# Thioredoxin from Anaerolineales: a three-helix minibinder at the active-site face

The most distinctive feature of this site is a tryptophan that sits just before the first of thioredoxin's two active-site cysteines. It offered a broad aromatic surface, with prolines, a methionine and several charged side chains around it. The target was thioredoxin from Anaerolineales, and the binder was a minibinder of 70 residues. Both the structures and the changes in binding described here were computed; nobody measured them.

Target sequence: MQTAPINVTNETVETAVLQANLPVLLDFWADWCPPCKMISRWLDKIAPDYANQLIIAKVDVTHDRTVADQFDVRSMPTLLWLVNGKVKYRLVEEFNEAELRTLLDSLLQDNMSTHNE

Starting binder sequence: QSELEFLLRNMPRFAKWLSKRFEFLNGLEKFLTEDELEFFKEESVEEIEEMFKKFMKAMEEAIKKELEKQ

Folding the sequences together gives this model.
């Protein structure tokens, strides 16, 4: 049961992200990236509210960009929404914590298969 | 895609954050969101200086790596 963001590397991305049985919010960050630190704090704060609904995963690209290259991540910060191993949404624009929560709630609603669209 | 290309692509966003931190330090808070204000109140000048040093070190290492390929 995941109640906090997990750390993902090139060695774990297949199992933890691509083969995950829940939607994954994949956060790309580097230690030289100030806005990444702010987003990381937001993700830590919201993660308990989404336990059992999605996995929040963080990828450190400071010294190894292999996972970022795999997903064509070229700017920082970047968040990806994956369902069944496929990228469904890329968030590369500015946002605040409330906007992130609203987006996640909307993405979860669309993923529930009860959505009639 | 080289490390240097990646860092250069992200330099404008880093510069924008430094500008926002400068606005905070000079009391120009009307140009900042509430979330940015809370974040900057918690973040010390030393922490921002360390991030800048890390970025510059990453740039130096990436430049050296490109020059070794020549």
């Amino acid at each position: 049961m995941q109640t906090a963001p997990i750390n993902v590397t090139n060695e774990t991305v297949e199992t933890a992200v691509l083969q995950a049985n829940l939607p994954v919010l994949l956060d790309f960050w580097a230690d030289w990236c100030p806005p990444c630190k702010m987003i990381s704090r937001w993700l830590d704060k919201i993660a308990p509210d989404y336990a059992n609904q999605l996995i929040i995963a963080k990828v450190d690209v400071t010294h190894d960009r292999t996972v970022a290259d795999q997903f064509d991540v070229r700017s920082m910060p970047t968040l990806l929404w994956l369902v069944n191993g496929k990228v469904k949404y890329r968030l590369v624009e500015e946002f605040n914590e409330a906007e992130l929560r609203t987006l996640l709630d909307s993405l979860l609603q669309d993923n529930m298969s009860t959505h009639n669209e | 895609q080289s490390e240097l290309e990646f860092l250069l692509r992200n330099m404008p966003r880093f510069a924008k954050w430094l500008s926002k931190r400068f606005e905070f330090l000079n009391g120009l808070e009307k140009f900042l969101t509430e979330d940015e204000l809370e974040f900057f109140k918690e973040e010390s000048v030393e922490e921002i200086e360390e991030m800048f040093k890390k970025f510059m070190k990453a740039m130096e290492e990436a430049i050296k790596k490109e020059l070794e390929k020549q």

In the starting model, binder helix 1 crossed target residues Trp32, Pro34, Arg74 and Met76. Binder helix 2 lay near target Lys37, Met38 and Arg41, and helix 3 returned to Trp32. Each step below made one replacement in the reference, meaning the best design so far, and the starting binder was the first reference.

## Helix 1 across Trp32, Arg74 and Met76

The first step was Phe6Tyr, in binder helix 1. With Phe6Tyr applied, binding to the target was presumably reduced, and the starting design remained the reference. Phe6 had packed against target Trp32, Val61, Arg65, Arg74 and Met76. The tyrosine could not be placed with confidence, so its contacts are unknown. The likely problem was the added hydroxyl, a polar group brought into a largely nonpolar contact.

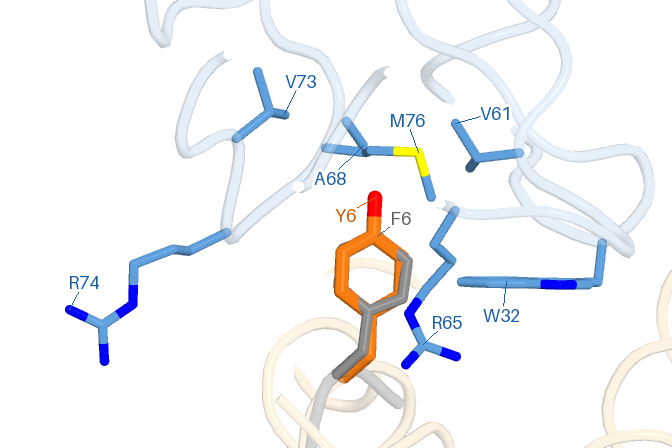
Phe6Tyr, with the old side chain in gray, the new one in orange and target residues including Trp32, Arg65, Arg74 and Met76 in blue. These views use one predicted model apiece and draw its polar contacts as dashes; the discussion ignores those that don't recur across predictions.

The next step was Arg13Lys, further along helix 1. When introduced into this binder, Arg13Lys had essentially no predicted effect on binding to the target, and the reference was kept. The arginine side chain had hydrogen-bonded to the backbone of target Met76 and Val92. The lysine kept the bond to the Met76 backbone, gave up Val92, and added a hydrogen bond to Ser75 and packing on Met76. Both side chains are long and positively charged, which probably explains the similar result.

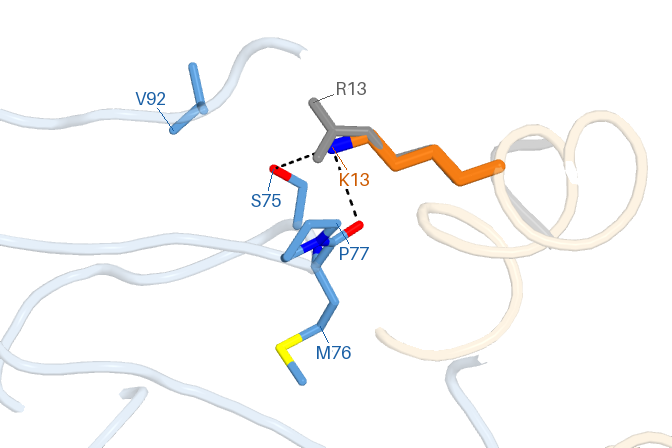
Arg13Lys beside target residues Ser75, Met76, Pro77 and Val92.

The following step returned to position 6 with Phe6Met. Once the Phe6Met variant was considered, binding of the binder to the target was expected to stay about level with the reference, which was not replaced. Methionine still packed on target Trp32, Arg65, Arg74 and Met76, losing only Val61. Elsewhere, binder Lys20 gained a salt bridge with target Glu94, while binder Glu36 came close to that same like-charged residue and Asn10 lost its bond to the Arg74 backbone. Methionine is nonpolar, as phenylalanine is, and that may be why it was tolerated.

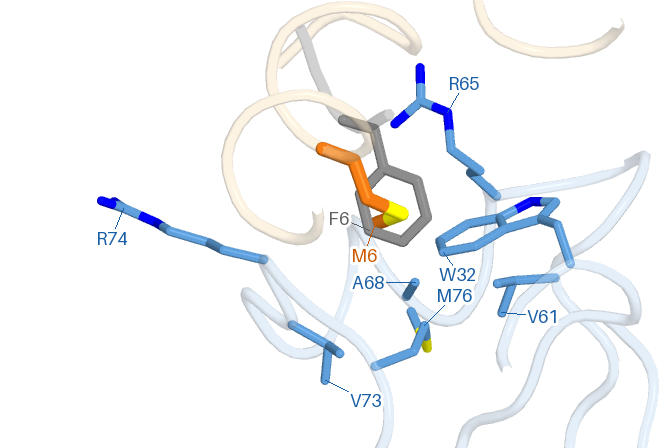
Phe6Met against target residues including Trp32, Arg65, Arg74 and Met76.

## Helix 3 and its preceding loop, near Trp32 and Lys37

Attention then moved to binder helix 3, with Lys54Val. What the Lys54Val variant did to predicted binding, relative to the reference, was reduce it, so the lysine stayed. Lys54 had packed along target Asp31 and Trp32; the position of the valine was uncertain. Valine is shorter and carries no positive charge to complement the negative Asp31, which is a plausible reason for the loss.

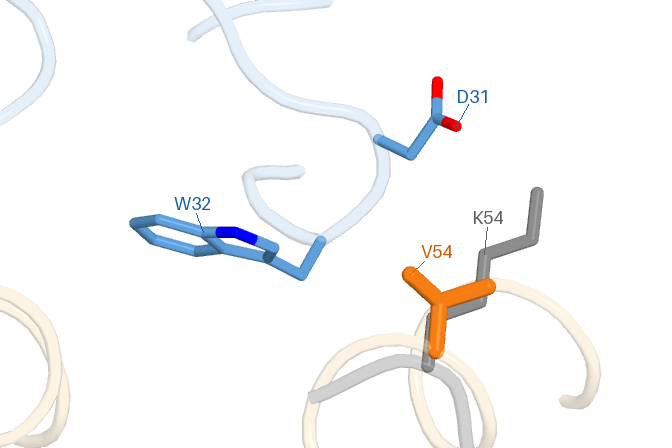
Lys54Val beside target residues Asp31 and Trp32.

Next to it in helix 3, the step was Phe55Leu. Phe55Leu appeared detrimental to binding in the prediction, and the reference was unchanged. Phe55 had packed directly on target Trp32, whereas the leucine had no reliable placement. Leucine is nonpolar but has no aromatic ring to set against the tryptophan, and that was probably the cost.

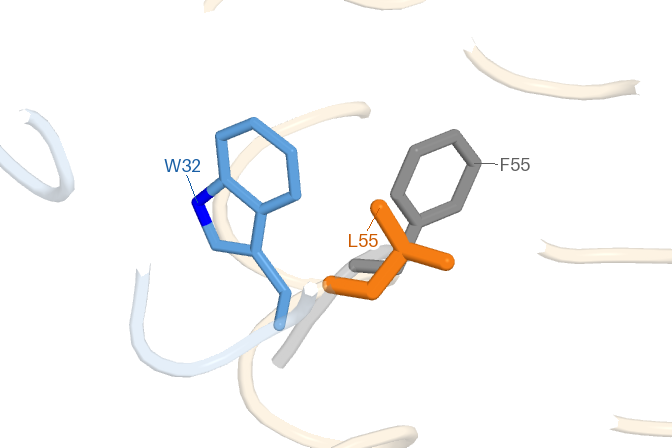
Phe55Leu facing target residue Trp32.

In the loop between binder helices 2 and 3, the step was Glu43Gln. The flag on Glu43Gln was a possible affinity loss, by prediction only, and the glutamate was retained. Glu43 had formed a salt bridge with target Lys37. The model gave no dependable position for the glutamine. Glutamine is similar in size but neutral, so the missing negative charge is the simplest explanation.

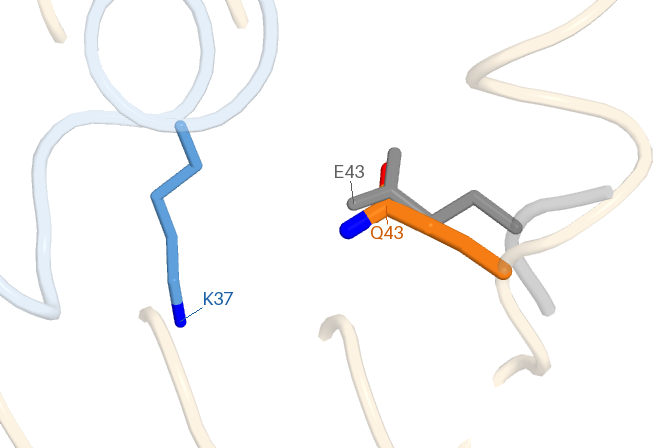
Glu43Gln beside target residue Lys37.

The step after that was Glu47Asp, near the start of helix 3. With Glu47Asp applied, binding to the target was presumably maintained, at about the same level, and the reference carried on without it. Glu47 had only grazed target Lys37, and the aspartate held no lasting contact with the target. There was probably little interaction here to lose.

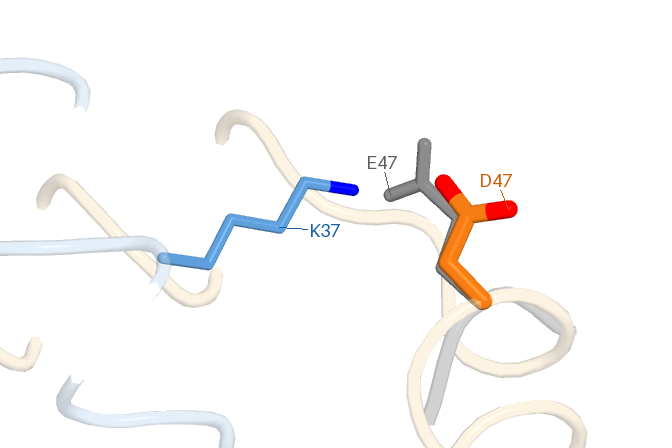
Glu47Asp near target residue Lys37.

## Helix 1 from Pro34 back to Arg65

Back in binder helix 1, the step was Trp17Val. When introduced into this binder, Trp17Val was predicted to impair binding to the target, and the tryptophan was kept. Trp17 had covered target Pro34, Pro35 and Met38. The model was unsure where the valine went. Valine is also nonpolar but much smaller, so it probably could not cover the same surface.

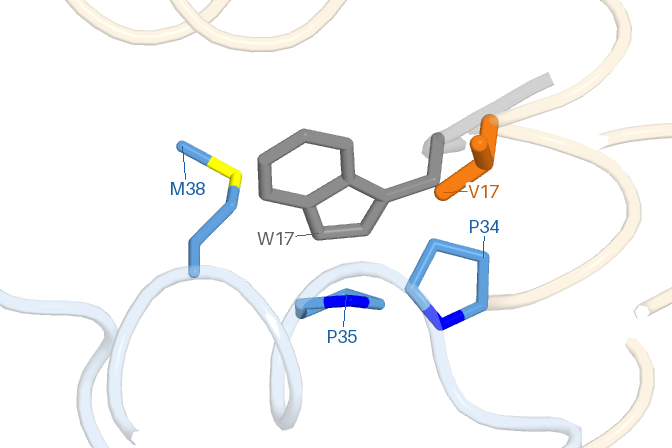
Trp17Val over target residues Pro34, Pro35 and Met38.

One step tested Asn10Ile, between positions 6 and 13 on the same helix. Once the Asn10Ile variant was considered, binding of the binder to the target was expected to decrease sharply relative to the reference, which stayed in place. The asparagine side chain had hydrogen-bonded to the backbone of target Arg74 and Met76 while packing on Trp32, Ser75 and Met76. No trustworthy pose emerged for the isoleucine. Its hydrocarbon side chain cannot form hydrogen bonds, which likely accounts for much of the large loss.

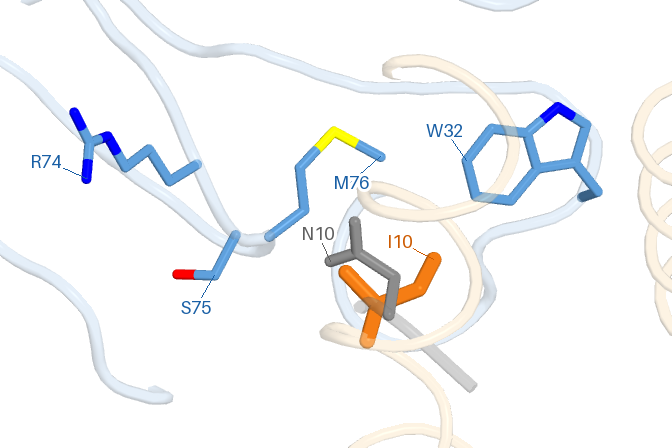
Asn10Ile beside target residues Trp32, Arg74, Ser75 and Met76.

At the binder's N-terminal end, the step was Ser2Trp. What the Ser2Trp variant did to predicted binding, relative to the reference, was reduce it, and the serine remained. Ser2 had made only marginal contact with target Arg65, and the tryptophan's location was not resolved with confidence. The old contact was too slight to explain the result; the much larger side chain may simply have been hard to accommodate.

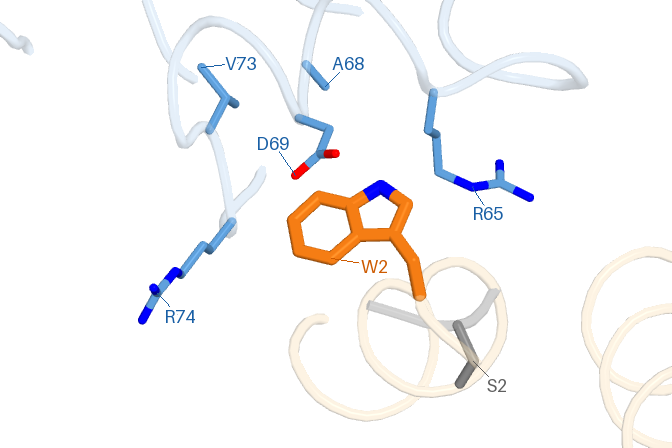
Ser2Trp near target residues Arg65, Ala68, Asp69, Val73 and Arg74.

## Helix 2, Trp32 again, and the loop after helix 1

In binder helix 2, the step was Glu36Asp. Glu36Asp appeared detrimental to binding in the prediction, and the reference held. Glu36 had come only lightly against target Met38, and the aspartate was not modelled reliably. The replacement kept the charge and shortened the side chain, but so slight a contact does not explain the drop.

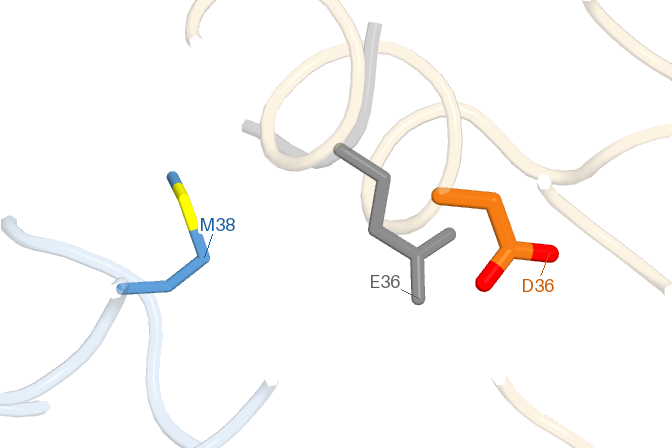
Glu36Asp near target residue Met38.

Position 55 in helix 3 came up again with Phe55Ile. The flag on Phe55Ile was a possible affinity loss, again only predicted, and the phenylalanine stayed. Its packing on target Trp32 was the contact at stake, and the isoleucine had no clear placement. Like leucine, isoleucine is nonpolar without being aromatic, so the missing ring remains the likeliest reason.

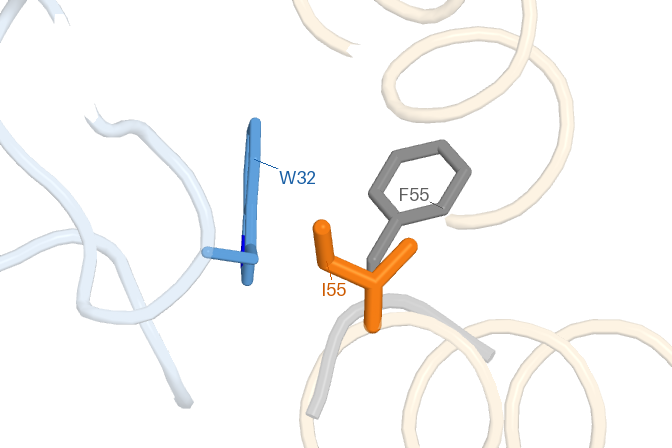
Phe55Ile facing target residue Trp32.

The next step was Leu28Asn, in the loop between binder helices 1 and 2. With Leu28Asn applied, binding to the target was presumably enhanced, and this variant became the new reference. Neither leucine nor asparagine held a stable contact with the target. Elsewhere, binder Glu3 gained a salt bridge with target Arg65, and binder Phe52 packed on target Pro34. Any benefit was therefore probably indirect, and the contacts do not show how the loop would have produced it.

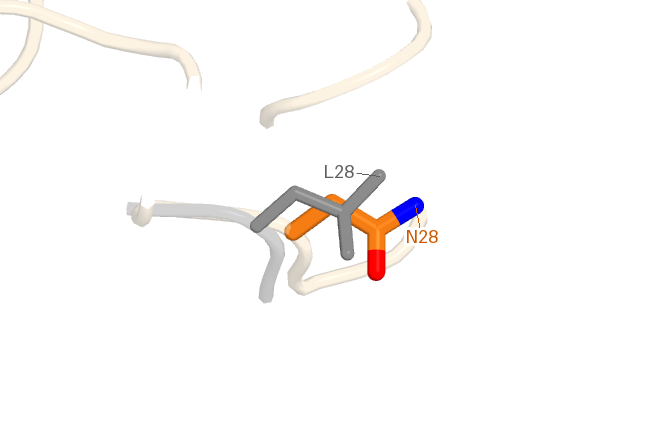
Leu28Asn in the binder's loop, where no target residue is close enough to be drawn.

## Helix 2 at Lys37 and Met38, helix 1 at Met76 and Pro34

Working from the Leu28Asn reference, the step was Phe39Glu in binder helix 2. When introduced into this binder, Phe39Glu was predicted to impair binding to the target, and the reference was retained. Phe39 had packed on target Pro34, Lys37, Met38 and Arg41; the glutamate touched only Met38. Binder Glu42 also lost its salt bridge with Arg41, Asn10 its bond to the Arg74 backbone, and Trp17 its packing on Met38. New packing by binder Phe14 on Pro34, and by Met51 and Ala58 on Trp32, did not offset this. The loss of the aromatic ring was probably central.

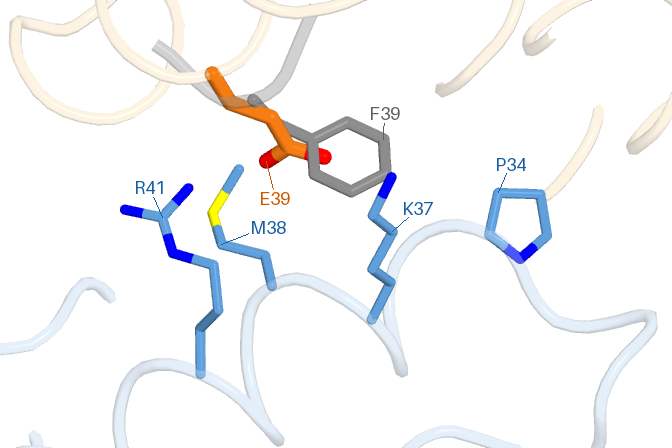
Phe39Glu beside target residues Pro34, Lys37, Met38 and Arg41.

The same position was then given the opposite charge, with Phe39Lys. Once the Phe39Lys variant was considered, binding of the binder to the target was expected to decrease relative to the reference, so phenylalanine stayed. The same four target contacts were at stake, and the lysine's pose was not dependable. Lysine also lacks the ring, and it would bring a positive charge towards Lys37 and Arg41.

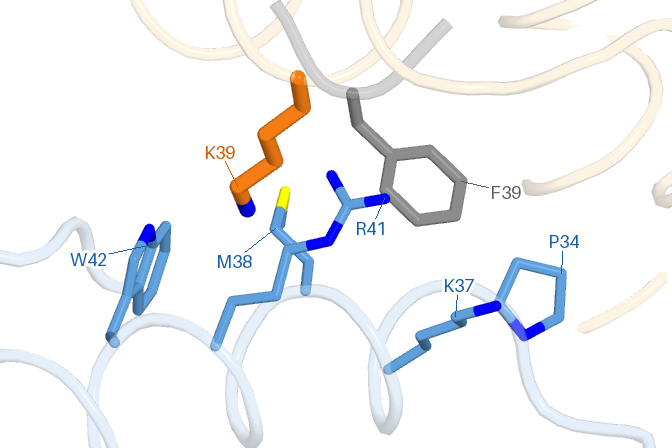
Phe39Lys, laid onto the earlier design's pose, near target residues Pro34, Lys37, Met38, Arg41 and Trp42.

Position 13 in helix 1 was revisited with Arg13Thr. What the Arg13Thr variant did to predicted binding, relative to the reference, was improve it by a large margin, and it became the new reference, carrying Leu28Asn with it. The arginine had hydrogen-bonded to the backbone of target Met76, Pro77 and Val92 and packed on Met76. The threonine kept only the bond to the Met76 backbone. Fewer contacts do not explain a large gain; a shorter, uncharged side chain may have fitted more easily here.

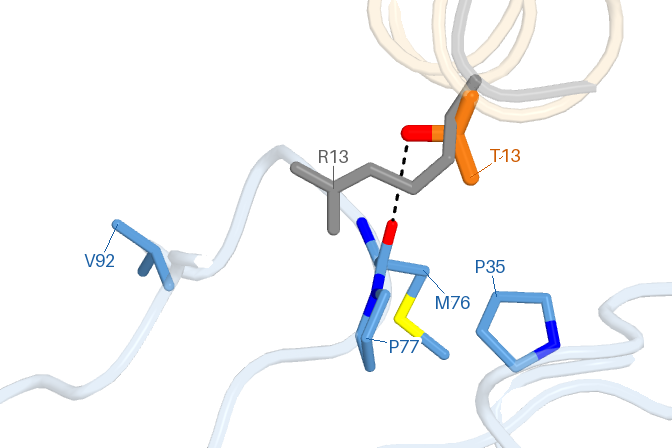
Arg13Thr beside target residues Pro35, Met76, Pro77 and Val92.

The neighboring residue followed, with Phe14Met. Phe14Met appeared beneficial to binding in the prediction, and it was added to the reference. Phe14 had no settled contact with the target in that reference, whereas the methionine packed on target Trp32 and Pro34. Its flexible, nonpolar side chain probably suited that nonpolar surface.

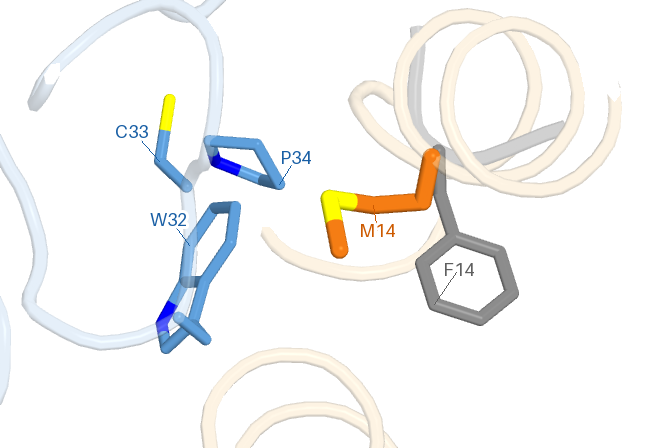
Phe14Met near target residues Trp32, Cys33 and Pro34.

A further step at position 39 was Phe39Met. The flag on Phe39Met was a possible affinity loss, predicted to be large, and the reference was not changed. Phe39 had packed on target Pro34, Lys37 and Met38, and methionine kept only Met38. Binder Glu43 also lost its packing on Lys37, despite new contacts from Thr13 to Pro35 and from Lys20 to Glu94. Methionine is nonpolar, so the missing aromatic ring is again the likely reason.

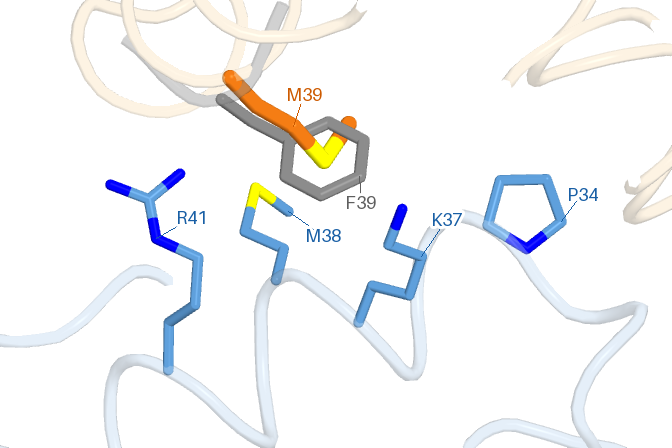
Phe39Met beside target residues Pro34, Lys37, Met38 and Arg41.

## The resulting interface

The best design overall carried Leu28Asn, Arg13Thr and Phe14Met, and its predicted binding was far better than that of the starting binder.

Final binder sequence: QSELEFLLRNMPTMAKWLSKRFEFLNGNEKFLTEDELEFFKEESVEEIEEMFKKFMKAMEEAIKKELEKQ

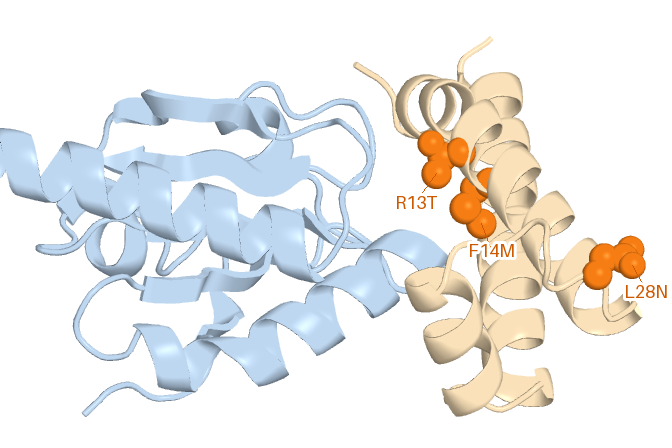
The whole final complex, with the target in pale blue, the binder in pale orange and the side chains that differ from the start as orange spheres.

## What this target wants from a binder

The predictions favor aromatic side chains at binder positions 39 and 55. Phe39 covered target Pro34, Lys37 and Met38, and glutamate, lysine and methionine all fared worse there. Phe55 faced Trp32, and neither leucine nor isoleucine replaced it. Trp17 also seems worth keeping over Pro34, Pro35 and Met38, though only valine was tested against it.

Position 6 favors a nonpolar side chain, with phenylalanine and methionine about equal and tyrosine worse. Position 14 favors methionine over phenylalanine, next to Trp32 and Pro34.

Polar contacts matter too. Asn10, which bonds to the backbone of Arg74 and Met76, should not give way to a purely hydrocarbon side chain. Glu43 should keep its negative charge for Lys37, and Lys54 its positive charge near Asp31, though each rests on a single replacement. At position 13, threonine is strongly favored over arginine, while lysine only matched arginine; the reason is uncertain.

Away from these contacts, the predictions favor asparagine at position 28, for reasons the model leaves open. They advise against tryptophan at position 2 and against shortening Glu36, while Glu47 tolerated aspartate.